An exposed β-strand poses a particular chemical problem: its backbone offers hydrogen bonds to almost any partner strand, so recognition must also draw on the side chains around it. On the FAS1-like dehydratase domain-containing protein from Chloroflexota, the site combined such a strand, bearing acidic and aromatic residues, with largely nonpolar patches on nearby helices.

Target sequence: MIDPDNLGRTFGPYTVTVEREHIRALATVLGEDRAVYHMVEAAHAAGMPDLPAPPTLATRYGLWANPALLAELEAIGAPLPRLLHGEQSYEYHQPIFAGDELIASPELVELEQKMGKSGPFEVLTLETRWYNQHSQLVLTDQLVVVVRGE

Starting minibinder, 65 residues: MKTFEFTAKVSPGNNEPFANPEGLRAYRELMLRMKKAVHKVPGVRKIRVVFEYEDDPITLFLEIE

Backbone model:
């Protein structure tokens, strides 16, 4: 059971550098062959500062790819093996490009105990606002996680 | 604002995606399908993914944005 005193707690901050190779790899997996996603000079010719991030690159910045945040959740009673991905939202406020340096502190904005057919479970919501190197909000990530009981 | 919505339907028996390798592989396949679907739509500025678990009633109690 997660202590309700954790409601409103922030974690991190966490930082990421948006990497060209991560953009290239995702573009390849998506079958995206347009040169701006692969070649910096093509991105420059298109008026971009570097390779544009496809929107779903953001999945690299969330809980599931953050060992430190996963450890924080385990410490409060939400260990990875008991987690379910309930809902995910991404809202983009600015384009994201390779070379951007993003910083965020996820916040536990909602915590609720519920009863299911298999017993009690908890639903938590993490809201993470990512800011770039110019202090502009670029991405709001809202994650709903279900924590199974033992 | 253009919102893309995707429903990720979790097959029976895969409701522990982070507790075993088969569940994790199924989860990764669902995420890849979502990423491909989003990428086909130009101008997406908001993505919303809802996971539905056939074996577990938790989807009846999740608040969806």
């Amino acid at each position: 059971m997660i202590d309700p005193d954790n409601l409103g707690r922030t974690f991190g901050p966490y930082t990421v550098t948006v990497e060209r190779e991560h953009i290239r790899a995702l573009a390849t997996v998506l079958g995206e062959d347009r040169a701006v996603y692969h070649m910096v000079e093509a991105a420059h010719a298109a008026g971009m500062p570097d390779l544009p991030a496809p929107p779903t690159l953001a999945t690299r910045y969330g809980l599931w790819a953050n060992p430190a945040l996963l450890a924080e959740l385990e410490a409060i009673g939400a260990p990875l093996p008991r987690l379910l991905h309930g809902e995910q939202s991404y809202e983009y406020h600015q384009p994201i490009f390779a070379g951007d340096e993003l910083i965020a502190s996820p916040e536990l904005v909602e915590l609720e105990q519920k009863m299911g057919k298999s017993g009690p479970f908890e639903v938590l919501t993490l809201e993470t606002r990512w800011y770039n190197q110019h202090s502009q909000l670029v991405l709001t990530d809202q994650l709903v996680v279900v924590v199974r009981g033992e | 604002m253009k919102t893309f919505e995707f429903t990720a339907k979790v097959s029976p028996g895969n409701n522990e995606p982070f507790a075993n390798p088969e569940g994790l592989r199924a989860y990764r396949e669902l995420m890849l399908r979502m990423k491909k679907a989003v990428h086909k739509v130009p101008g997406v500025r908001k993505i919303r993914v809802v996971f539905e678990y056939e074996d577990d009633p938790i989807t009846l109690f999740l608040e969806i944005e």

All structures and outcomes here were computed, and none was tested by experiment.

At the start, the binder's second strand paired with the target through backbone hydrogen bonds, from binder R45, I47, V49 and F51 to target Y92, Y90, Q88 and G86, respectively. The binder's helix lay against target L30, T56 and T59, while its loop residue F18 nestled among target W64, L80 and L83. Each step mutated the best design so far, called the parent.

## Step 1: N15R

N15R scored below the parent. The backbone of this loop asparagine had hydrogen-bonded to target R148, whereas arginine lost the bond and only grazed target L84. Bringing a positive side chain near another arginine may have displaced the loop, since binder P17 also left target L84.

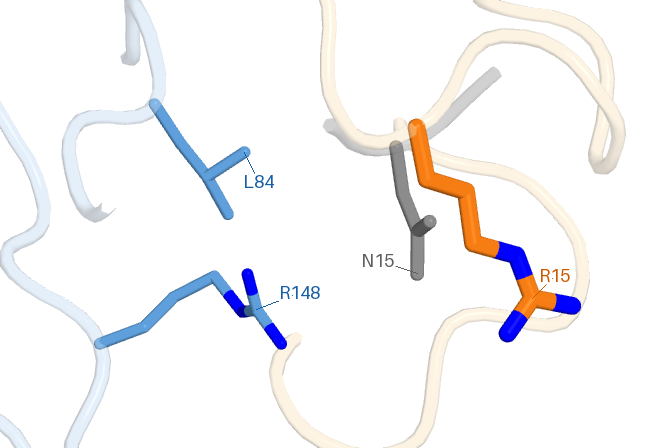
Binder N15R near target L84 and R148, with the old side chain gray, the new one orange and target residues blue. In every panel, a dashed line is a polar contact in that particular model; the text follows the consensus of the predictions, so the two can differ.

## Step 2: M34G

M34G was predicted to diminish binding. The helix methionine had rested on target T56, and glycine made no lasting contact. Glycine both removes nonpolar surface and tends to destabilize helices, so either effect could have contributed.

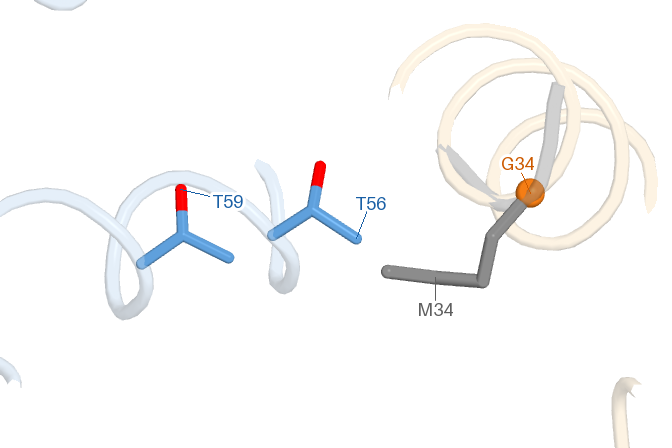
Binder M34G beside target T56 and T59.

## Step 3: F51H

F51H gave a better predicted binder and became the parent. Histidine preserved this strand position's packing against target H85 and G86 and its backbone bond to G86, while adding a hydrogen bond to H85. A ring able to make polar contacts plausibly helped. Contacts shifted elsewhere too, with binder E16 replacing D56 as the salt-bridge partner of target R148.

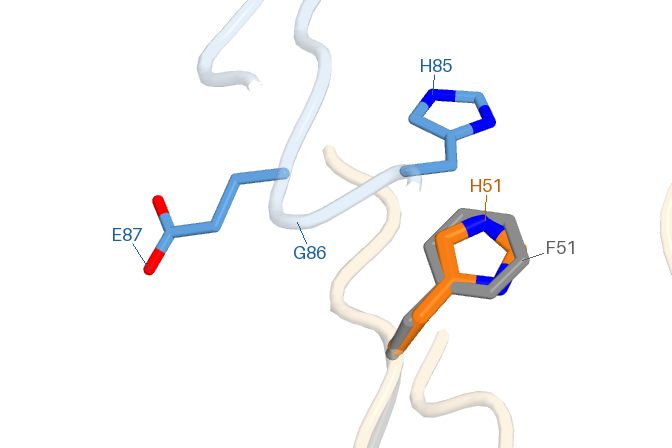
Binder F51H with target H85, G86 and E87.

## Step 4: E16A+V44L+K46M

With E16A+V44L+K46M, the design was far less likely to bind, by the model. In the parent, binder E16 had paired with target R148, binder V44 had touched target Y92, and binder K46 had lain against target E91. The variant could not be placed reliably, so its contacts offered no explanation.

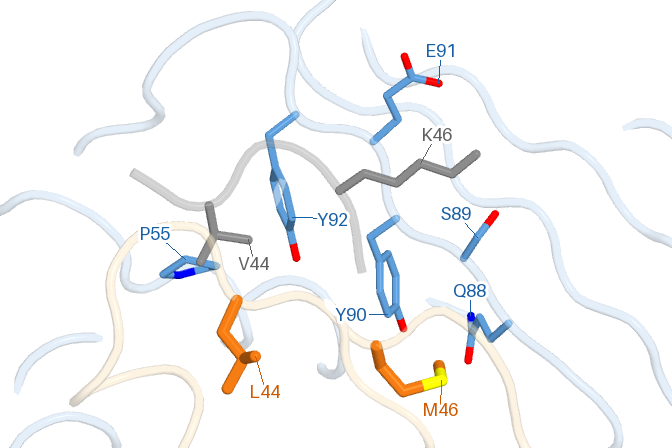
Binder K46M and V44L, overlaid on the parent's pose, near target P55, E91 and Y92.

## Step 5: V50P+H51F

V50P+H51F scored far below the parent. Proline scarcely reached target E87, against which valine had packed, and binder position 51 lost its backbone bond to target G86. Phenylalanine had made that bond in the starting design, suggesting that the constrained proline backbone distorted the strand, although its effect was not isolated.

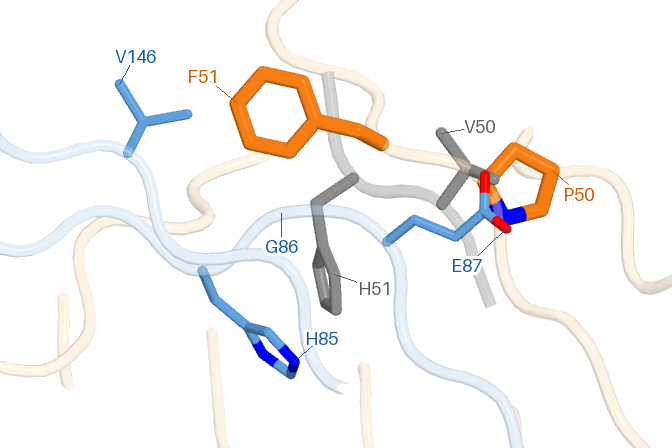
Binder H51F and V50P near target H85, G86 and E87.

## Step 6: K46N+R48E+V50E

K46N+R48E+V50E produced a much poorer predicted binder. Binder K46 had contacted target E91, while binder R48 and V50 had met target E87, the arginine through a salt bridge. No dependable pose emerged. Repulsion was a reasonable suspect, because the strand lost two positive charges and gained two negative ones opposite these glutamates.

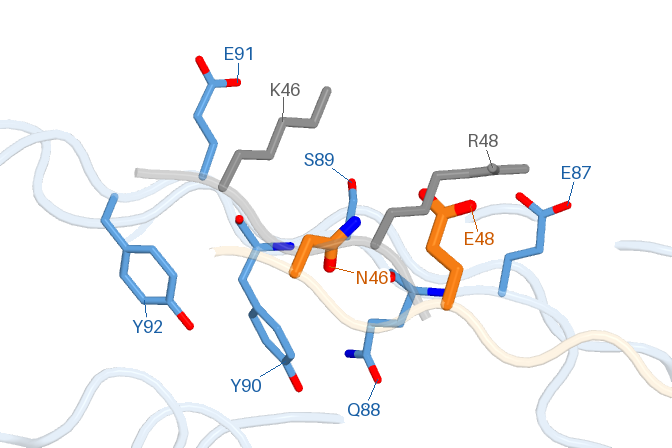
Binder K46N and R48E, overlaid on the parent's pose, along target E87 to Y92.

## Step 7: I47M+R48Q+V50E

I47M+R48Q+V50E was predicted to diminish binding sharply. Binder M47 kept isoleucine's contacts with target Y90 and also reached target T56. However, binder Q48 offered target E87 a hydrogen bond in place of a salt bridge, and binder E50 set a negative charge beside that same glutamate. This mismatch probably hurt, as may the withdrawal of binder F18 from target W64 and L80.

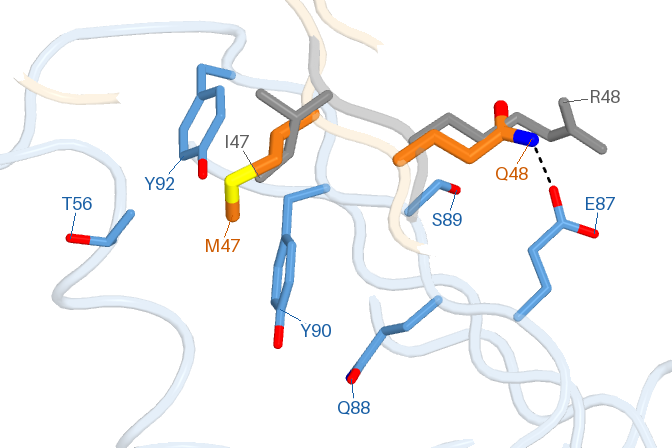
Binder I47M and R48Q with target T56, E87, S89 and Y90.

## Step 8: F18W+K46L+H51Q

The F18W+K46L+H51Q variant scored far below the parent. It enlarged the ring lodged among target W64, L80 and L83, removed a positive charge beside target E91, and replaced the histidine bonded to target H85. Tryptophan might have crowded its site, but without a trustworthy pose the cause stayed open.

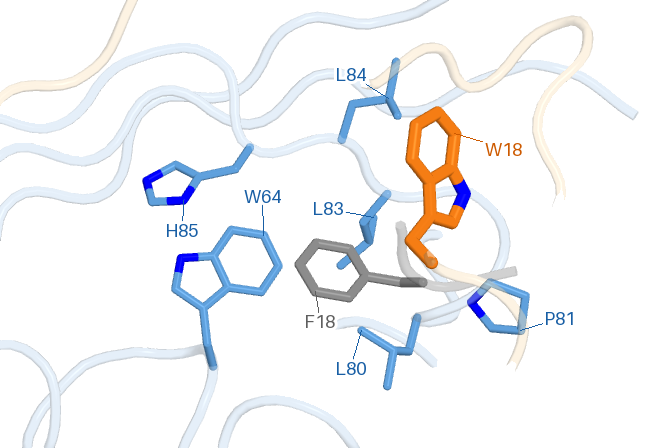
Binder F18W, overlaid on the parent's pose, among target W64, L80 and L83.

## Step 9: E16Q+V38L+R45Y

By the model, E16Q+V38L+R45Y made binding much less likely. Binder E16 had formed a salt bridge with target R148, binder V38 had sat on target P55 and T56, and the backbone of binder R45 had paired with target Y92. The new complex was too uncertain to show whether lost charge or added bulk mattered.

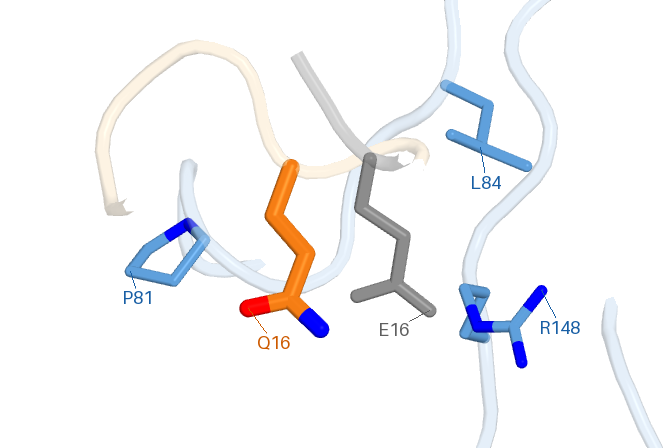
Binder E16Q, overlaid on the parent's pose, near target P81, L84 and R148.

## Step 10: M34S+V49T

M34S+V49T was a far poorer predicted binder. Serine gave up methionine's already faint contact with target T56, and threonine retained valine's backbone bond to target Q88. These small changes hardly explained the drop. Both mutations made nonpolar positions polar, perhaps unsettling the binder's packing, and its loop lost contacts with target L80, P81 and L84.

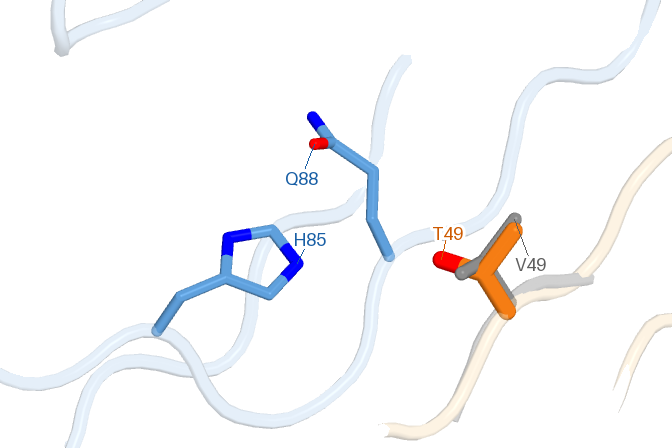
Binder V49T beside target H85 and Q88.

## Step 11: E16L+V49M

E16L+V49M was predicted to boost binding, and both mutations were carried forward. Binder M49 kept the backbone bond to target Q88 and added packing against target Q88 and Y90, plausibly filling space that valine could not reach. Binder L16 still leaned on target R148, without the salt bridge, and binder H51 lost a hydrogen bond to target H85. Neither polar contact appeared essential here, though the gain could not be assigned to one mutation.

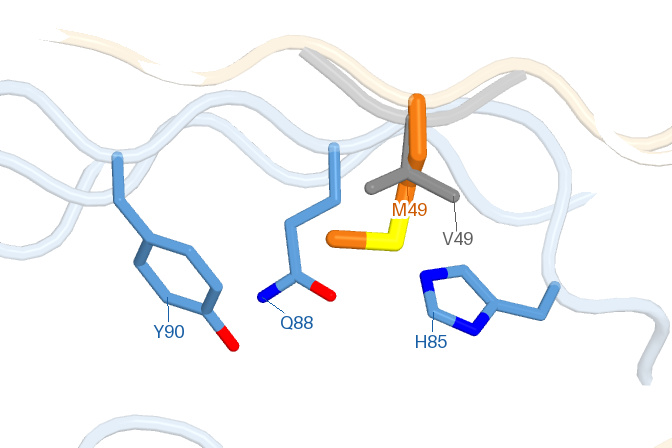
Binder V49M with target H85, Q88 and Y90.

## Step 12: M49Y+H51F+P57G

M49Y+H51F+P57G scored above the parent and replaced it. Binder Y49 retained methionine's contacts and extended to target H85. Binder F51 gave up a hydrogen bond to the backbone of target H85, but still packed against that residue and paired with target G86. Binder position 57 had no persistent contact before or after. The broad tyrosine ring may have suited the surface between target H85 and Y90, but it was not tested alone.

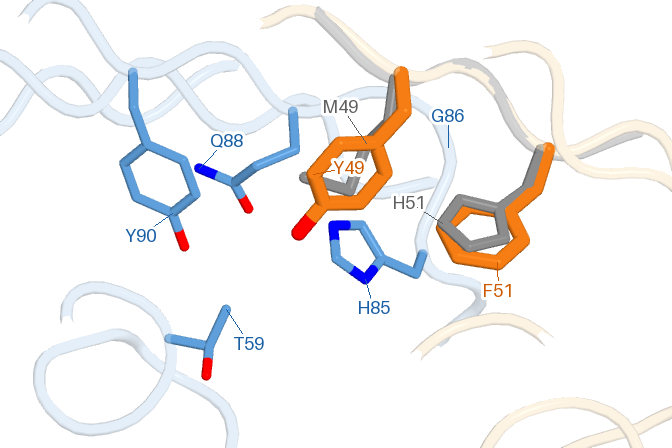
Binder M49Y and H51F with target H85, G86, Q88 and Y90.

## Step 13: K36R+H39M+K46R

K36R+H39M+K46R scored about level with the parent, which was retained. On the binder's helix, M39 preserved histidine's packing but lost its hydrogen bond to target E32, while R36 gained one to the backbone of target V29. These changes may have offset each other. Binder R46, like lysine, only brushed the target strand.

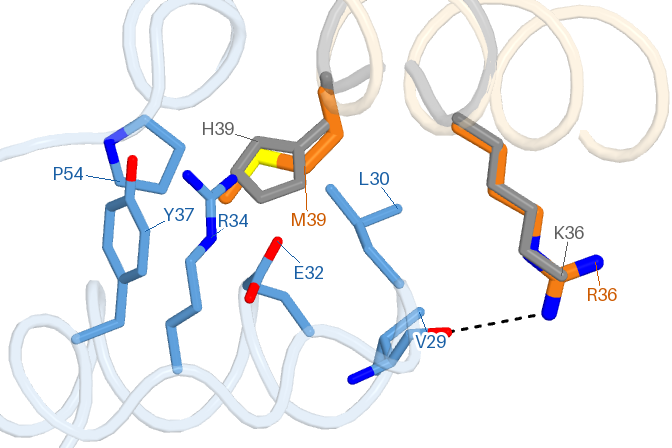
Binder H39M and K36R near target V29, L30, E32 and Y37.

## Step 14: L32P+I47M+Y53W

L32P+I47M+Y53W left the design less likely to bind, by the model. Binder M47 added packing with target T56 and Y92, and binder W53 with target H85. Yet P32 lost leucine's light touch on target V29, binder M34 left target T56, and binder Y49 left target Y90. Proline within the binder's helix was a likely liability, because it cannot donate a helical hydrogen bond.

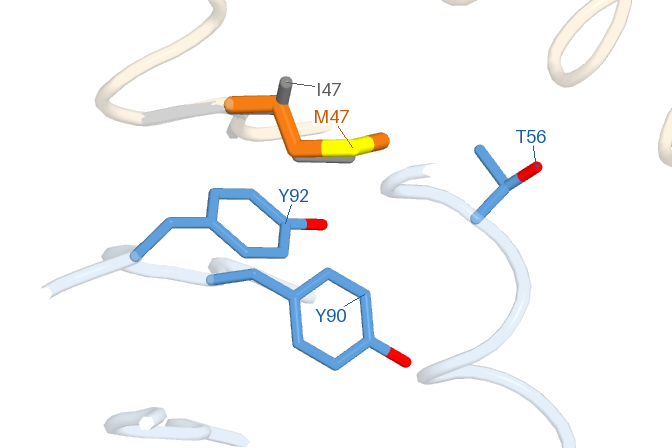
Binder I47M among target T56, Y90 and Y92.

## Step 15: H39L+V44L+V50S

Predicted binding was essentially unchanged by H39L+V44L+V50S, and the parent stayed. Binder L39 lost the hydrogen bond to target E32 and packing with target Y37 and P54, whereas binder L44 gained target P55, perhaps compensating. Binder S50 still touched target E87, suggesting that a small, neutral side chain was acceptable there.

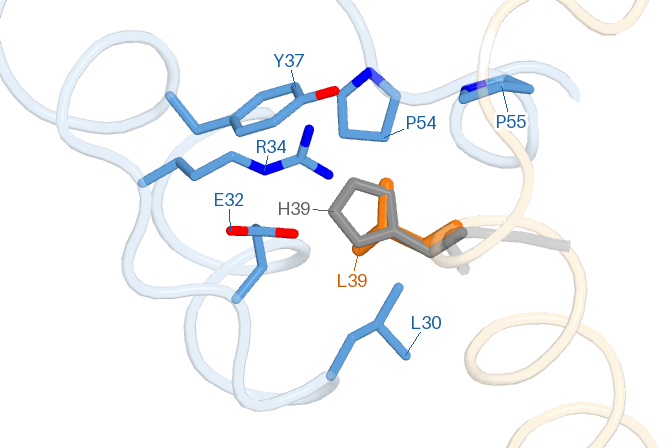
Binder H39L near target L30, E32, Y37 and P54.

## Step 16: A19V+I47M+R48V

A19V+I47M+R48V was about as good a predicted binder as the parent and was not adopted. Binder V19 stayed on target P81, and binder M47 again reached target T56 and Y92. Binder V48 exchanged the salt bridge to target E87 for packing, so that ion pair seemed replaceable in this combination.

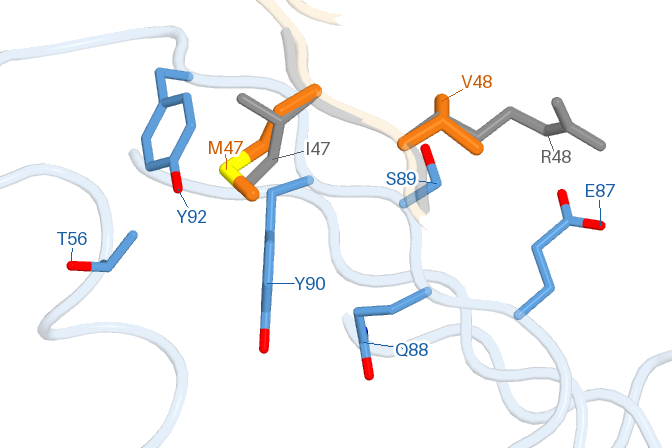
Binder I47M and R48V with target T56, E87, S89 and Y92.

## The resulting design

The best design came from step 12 and scored far above the start. Its net mutations were E16L+V49Y+P57G, with position 51 back at phenylalanine.

Final sequence: MKTFEFTAKVSPGNNLPFANPEGLRAYRELMLRMKKAVHKVPGVRKIRYVFEYEDDGITLFLEIE

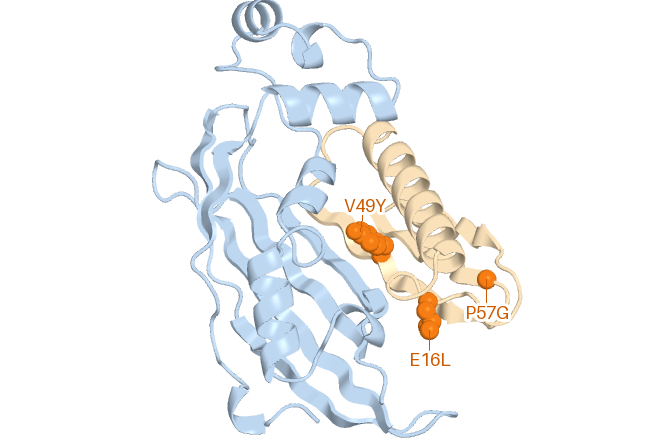
The whole final complex, with the target pale blue, the binder pale orange and side chains that differ from the start as orange spheres.

The predictions favored an intact binder strand, with positions 45, 47, 49 and 51 pairing to the target backbone. Binder position 49 did best with methionine or tyrosine reaching target Q88 and Y90, though both arrived with other mutations. Binder position 51 suited a ring against target H85: histidine won the only direct comparison, but phenylalanine served alongside binder Y49. Binder position 47 accepted isoleucine or methionine against target Y90.

Around the strand, the favored designs kept binder F18 in the target's nonpolar patch, binder Y27 and Y53 near target H85, and binder M34, K35 and V38 facing target T56. Binder position 39 tolerated histidine, methionine or leucine in the combinations tried, and the salt bridges from binder positions 16 and 48 could be traded for nonpolar packing.

The predictions disfavored arginine at binder position 15 and glycine at 34. With less certainty, because these came in combinations, they also argued against glutamate facing target E87, small polar residues at binder positions 34 and 49, and proline within the binder's helix or pairing strand.